Student: A phenylalanine juts from a hydrophobic helix in our target, a bacterial glycoside hydrolase family 13 N-terminal domain-containing protein.

Target: MKEKRNRIFLILTAFIMLALSSNCKSIVRERLEGPKIIGDGTGYIFVYDDISASEVNLAGDFNRWGPNDNGRIRKGDRFTIPFKQRPDGVWEVTVPYKENVKLPQYDHLNDDVYLEHGRRYIYKIVIDGGNKWITDPTNRSVERKPDENENSILVAP

Starting minibinder, 85 residues: LPHYTQEEALRDARLFAERHPDASIDEILAFFRRILIDAGLSEETREQGVALLREALERVEADDLSDAELAEYLRQFREIVAADQ

This is the structural model for those sequences.
Amino acid sequence: MKEKRNRIFLILTAFIMLALSSNCKSIVRERLEGPKIIGDGTGYIFVYDDISASEVNLAGDFNRWGPNDNGRIRKGDRFTIPFKQRPDGVWEVTVPYKENVKLPQYDHLNDDVYLEHGRRYIYKIVIDGGNKWITDPTNRSVERKPDENENSILVAP
Amino acid sequence: LPHYTQEEALRDARLFAERHPDASIDEILAFFRRILIDAGLSEETREQGVALLREALERVEADDLSDAELAEYLRQFREIVAADQ
Repeated sequence: MKEKRNRIFLILTAFIMLALSSNCKSIVRERLEGPKIIGDGTGYIFVYDDISASEVNLAGDFNRWGPNDNGRIRKGDRFTIPFKQRPDGVWEVTVPYKENVKLPQYDHLNDDVYLEHGRRYIYKIVIDGGNKWITDPTNRSVERKPDENENSILVAP
Repeated sequence: LPHYTQEEALRDARLFAERHPDASIDEILAFFRRILIDAGLSEETREQGVALLREALERVEADDLSDAELAEYLRQFREIVAADQ
């Protein structure tokens, strides 16, 4: 069983080595566009494309910026919003509007984590528990404070 | 234009294996397909490569893949990639 798993990953690695044997090709990655209202209107989906990240968290006005201690996410705190990584490497998480916190699709979050209609929020993507804090690359809306770094903007209709 | 390198791809593969040790064949193929997109391979080449890898992995699960047969899958994939360029 374990030997079979090791062989599977070795075969995967060999195929990848062959796919990139020249290192000469230019690529254009598919652009993710987000954050987006979920199709049933109950909340927002956030996406972040980073295969190499070990942990991704959402931090902003809506969740006390993580919360964090000197830039380190307080793991397990009731306000945390951890992304889940899809098999294709893309990280995603959904956040409900306040009236929808009880819906089963939002059981991954504490009921105190939500968006309010008509609110403007600022946020960042937090990588590897706090090693990096970046604006959301899928969202072109940014705010630069006079004395601080850029933050991504979400206007919840 | 950004370049996705072999070194980056091998790092990503190692991390995938560490983080998803129980990944299904379909999950492995979804990861592999994303790597091929980032490598800039054509859709036709990507689908041919995914088909070869699927067959190889299914045969590993069935205890039905010799080292010689694996080498043949790798040779075929190398030719497919070379023809894409």

How does the binder meet it?

Tutor: That is target F15, surrounded by binder F32, L52, L53, L74 and F77. The binder also reaches target loops around I51 and P87. Every structure and outcome here is a computed prediction, untested by experiment.

Student: The first mutant has D12L and D38W. Binder D12 touches target I51, and D38 forms a salt bridge with target R29.

Tutor: It ranks level with the start, which remains the current lead. Leucine makes little contact, while tryptophan meets target L20, I27 and I51, perhaps offsetting the lost bridge.

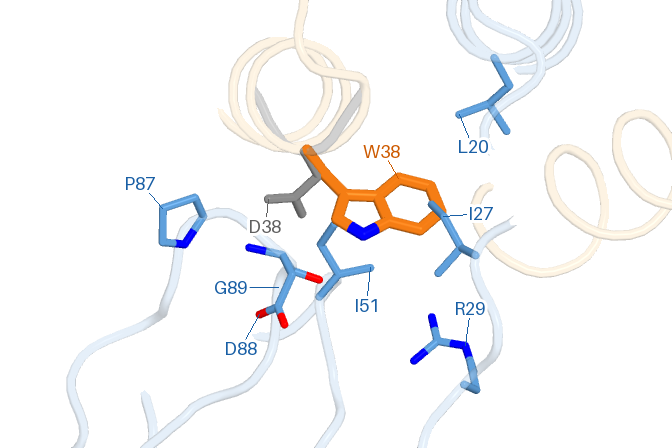
D38W near target L20, I27, R29 and I51, with the old side chain gray, the new one orange and target residues blue. The close-ups each come from a single predicted structure, whose polar contacts are dashed; the text follows the consensus of the predictions, so the two can differ.

Student: What about F32Y with L41F? F32 lies against target L12, F15 and I16; L41 grazes A19 and K25.

Tutor: The calculation has no preference. Tyrosine keeps the same partners, so its hydroxyl seems tolerated, and phenylalanine settles against A19 and K25.

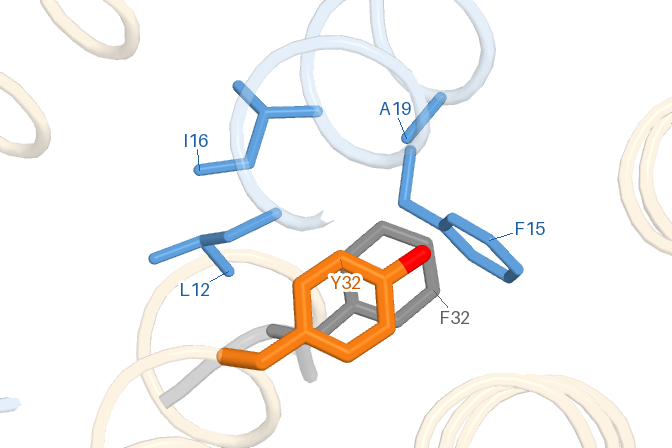
F32Y beside target L12, F15 and I16.

Student: And F16Y with L52K? F16 touches target F9 and L12, and L52 touches F15.

Tutor: Predicted binding is about unchanged. Tyrosine trades L12 for I51 and hydrogen-bonds to the target's P87 backbone. Lysine still touches F15, probably through its long carbon stem.

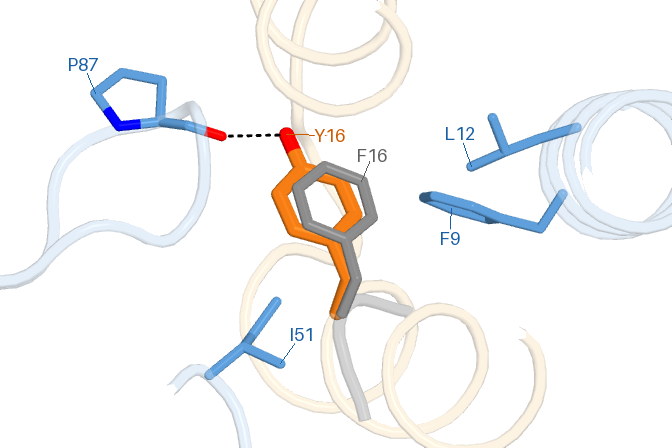
F16Y among target F9, L12, I51 and P87.

Student: Next are L1K and F77S. L1 has no steady partner, while F77 covers target F15, L18 and A19.

Tutor: The mutant comes out even. Lysine reaches target E30, and serine retains only F15, suggesting that the large ring is dispensable.

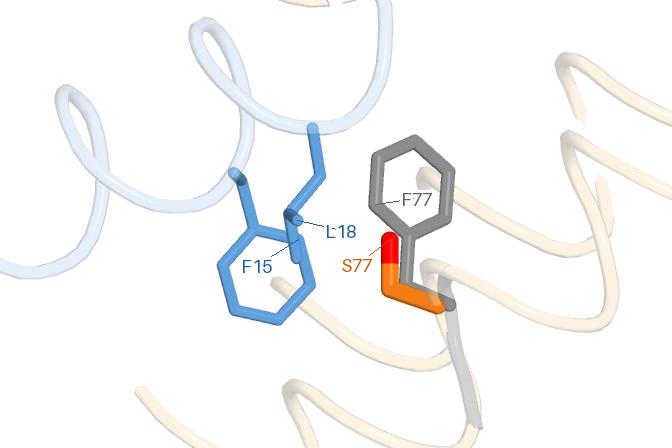
F77S near target F15 and L18.

Student: How about E61V and L70W? E61 pairs with target R5, touches I8 and hydrogen-bonds through its backbone to K4. L70 touches target I11.

Tutor: This one is disfavored by the calculation. Valine keeps only the backbone bond, tryptophan adds target A14, and binder L57 loses I11. Lost contacts or crowding by tryptophan could be responsible.

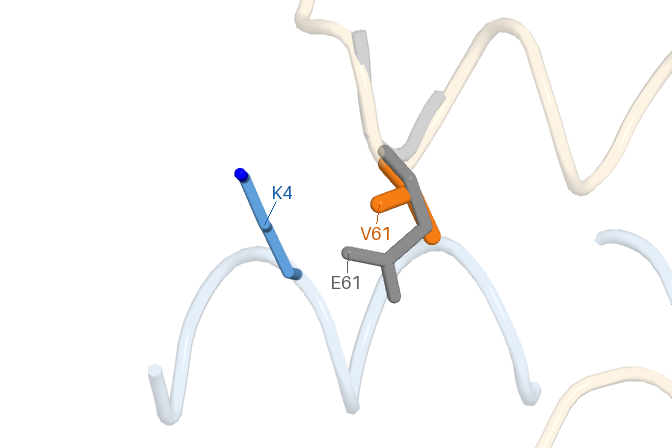
E61V beside target K4.

Student: What happens with I28F and G49R? I28 rests against target L12, and G49 hardly reaches F15.

Tutor: It is predicted to bind much worse. Phenylalanine spreads across target R5, I8 and L12, while arginine only brushes A19. Binder F16, I35 and A39 lose hydrophobic contacts, so either larger residue may displace the target helix.

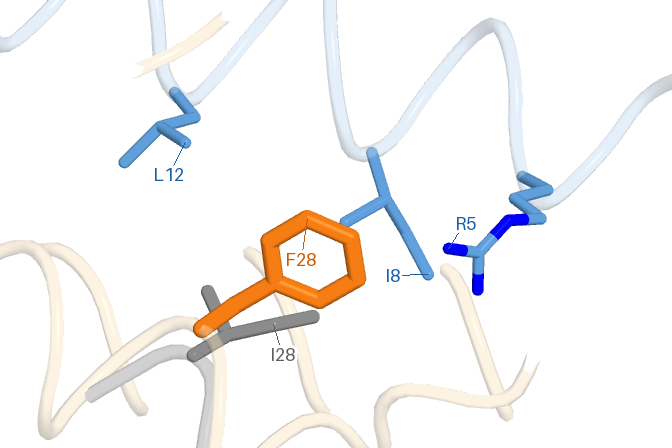
I28F with target R5, I8 and L12.

Student: Then R19H and V81I? R19 hydrogen-bonds to the backbone of target I51, S52 and A53; V81 touches A19.

Tutor: The ranking hardly moves. Histidine gives up those bonds, isoleucine adds target L18, and binder D12 pairs with target R29. The gains may balance the loss.

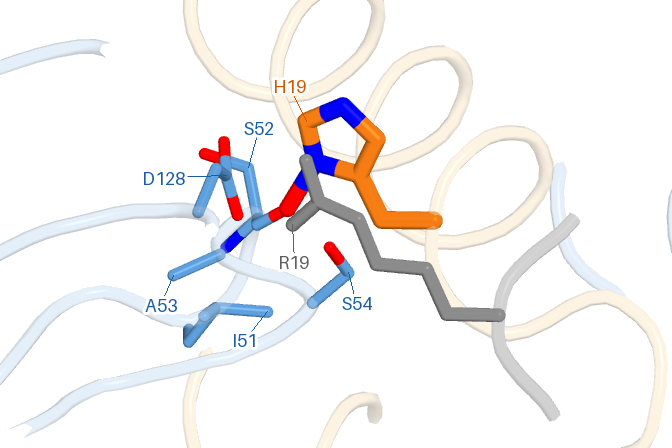
R19H near target I51, S52 and A53.

Student: And A9S with A30K? A9 touches target L20, while A30 skims P87 and D88.

Tutor: It is neither favored nor disfavored. Serine, still small, keeps L20. Lysine meets target I51 and hydrogen-bonds to its backbone, without evident benefit.

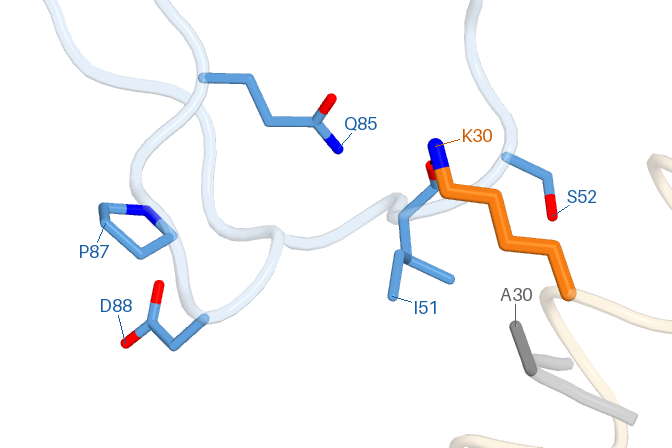
A30K near target I51, P87 and D88.

Student: Now I28L and E61K, where I28 meets target L12 and E61 bridges to R5.

Tutor: The prediction puts it level, so the start is still the current lead. Leucine shifts to target I8; lysine touches I8 and keeps the K4 backbone bond. Since even charge reversal is tolerated, the missing salt bridge alone is unlikely to explain the earlier E61V mutant.

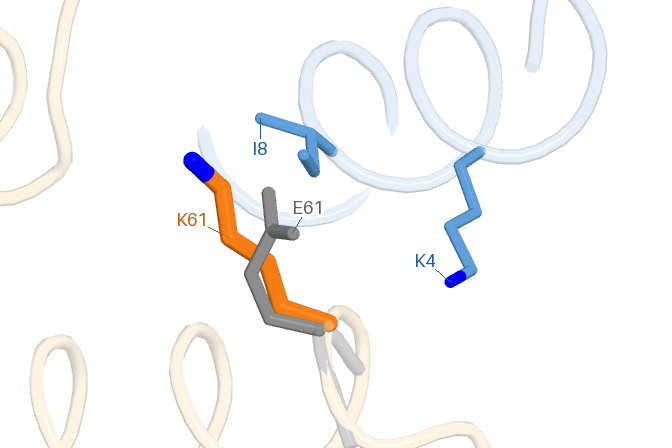
E61K beside target K4 and I8.

Student: What of H20F and F77H? H20 has only glancing contact with target R5, F9 and Q85, and F77 covers F15, L18 and A19.

Tutor: The mutant comes out far ahead in the prediction and becomes the current lead. Phenylalanine lies along target Q85, R86 and P87, where proline offers an aromatic ring a good nonpolar surface. Histidine touches target F15 and L18 and hydrogen-bonds to the F15 backbone. Both plausibly help, but their shares cannot be separated.

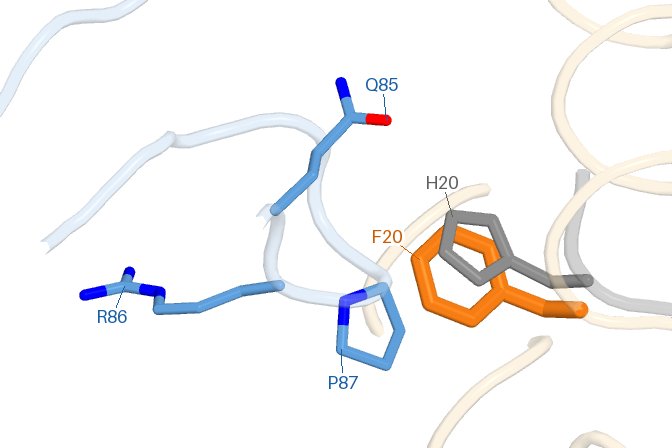
H20F against target Q85, R86 and P87.

Student: On that background, what do I35E and I37A do? I35 touches target I16, and I37 just brushes I27.

Tutor: They are predicted to destabilize the complex greatly, so neither is kept. Glutamate still meets I16, likely a costly, greasy setting for a charge. Alanine makes only faint contacts, though its removal of bulk could matter too.

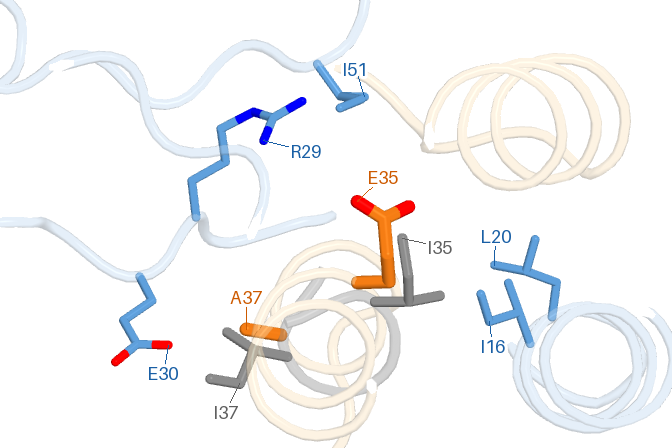
I35E and I37A near target I16, L20, R29 and E30.

Student: And P21D with V81F? The P21 backbone hydrogen-bonds to target R5, and V81 touches A19.

Tutor: That ranks far below the current lead. Aspartate keeps the bond, and phenylalanine touches target L18 and A19, as the tolerated isoleucine does. These contacts don't explain the drop; the loop may need proline's rigidity, or the ring may be too bulky.

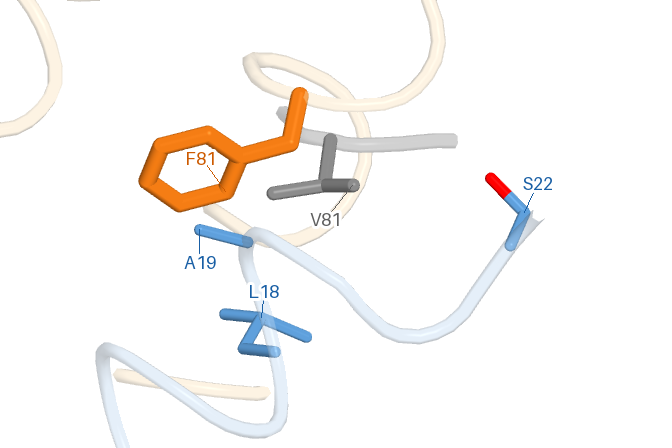
V81F beside target L18, A19 and S22.

Student: Next, F20R and D84Y. F20 lines target Q85, R86 and P87, while D84 forms a salt bridge with K25.

Tutor: The calculation strongly disfavors the pair. Arginine only grazes target F9 and Q85, and tyrosine loses the bridge. This fits a role for phenylalanine at binder position 20, though D84Y may share the blame.

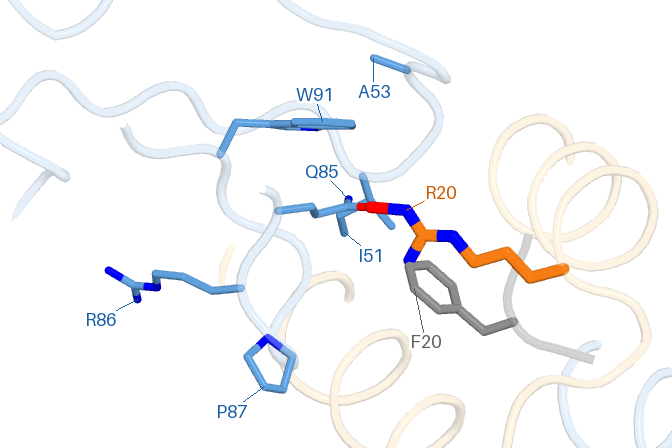
F20R near target Q85, R86 and P87.

Student: What about Q6K and A30M? Q6 hydrogen-bonds to the target's M17 backbone and touches L20; A30 scarcely reaches D88.

Tutor: This mutant ranks higher and takes over as the current lead. Lysine drops the hydrogen bond but lies along target L20 and S21. Methionine covers target P87 and D88, possibly extending the nonpolar contact that binder F20 makes with that loop. Neither edit appears alone, so the credit is joint.

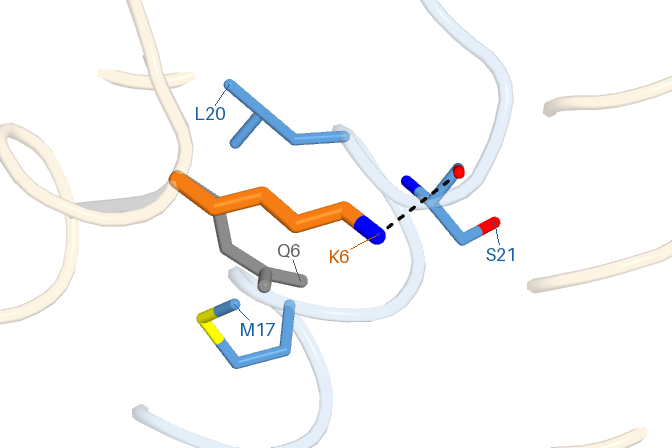
Q6K beside target M17, L20 and S21.

Student: And D12F with R14E? D12 touches target I51, and R14 has no lasting target contact.

Tutor: The predicted result is a tie, and the current lead stands. Phenylalanine meets target I51 and S52, while glutamate stays unengaged. As with leucine, a hydrophobic residue at binder position 12 brings no apparent gain.

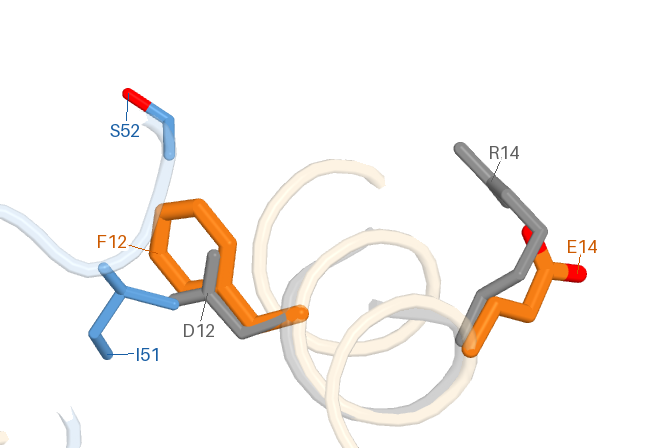
D12F and R14E with target I51 and S52.

Student: Which design is best overall?

Tutor: The one carrying Q6K, H20F, A30M and F77H, which ranks far above the start and has a confidently predicted interface.

Final sequence: LPHYTKEEALRDARLFAERFPDASIDEILMFFRRILIDAGLSEETREQGVALLREALERVEADDLSDAELAEYLRQHREIVAADQ

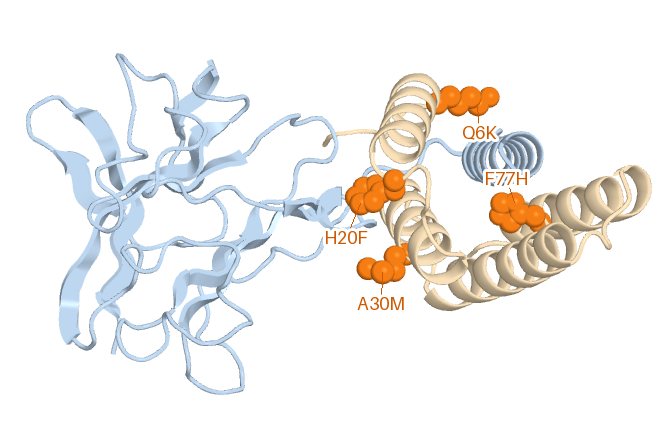
The final complex, with the target pale blue, the binder pale orange and the changed side chains as orange spheres.

Student: So what does this target want from a binder?

Tutor: The predictions favor a hydrophobic cradle for the target helix from I8 to L20, supplied by binder F16, I28, F31, F32, I35, L53, L57, L70 and L74. They also favor nonpolar cover for the target's P87 loop, from phenylalanine at binder position 20 and methionine at 30. Histidine at 77 offers a hydrogen bond to the target's F15 backbone, and lysine at 6 lies along target L20. At the rim, binder D38, D67 and D84 pair with target R29, R7 and K25, although the first bridge appears replaceable.

Because the edits come in pairs, the warnings are tentative. The predictions argue against a charge at binder position 35, arginine at 20, and losing P21 or D84. They also suggest avoiding much larger side chains at 28, 49, 70 and 81, where the target helix may leave little room.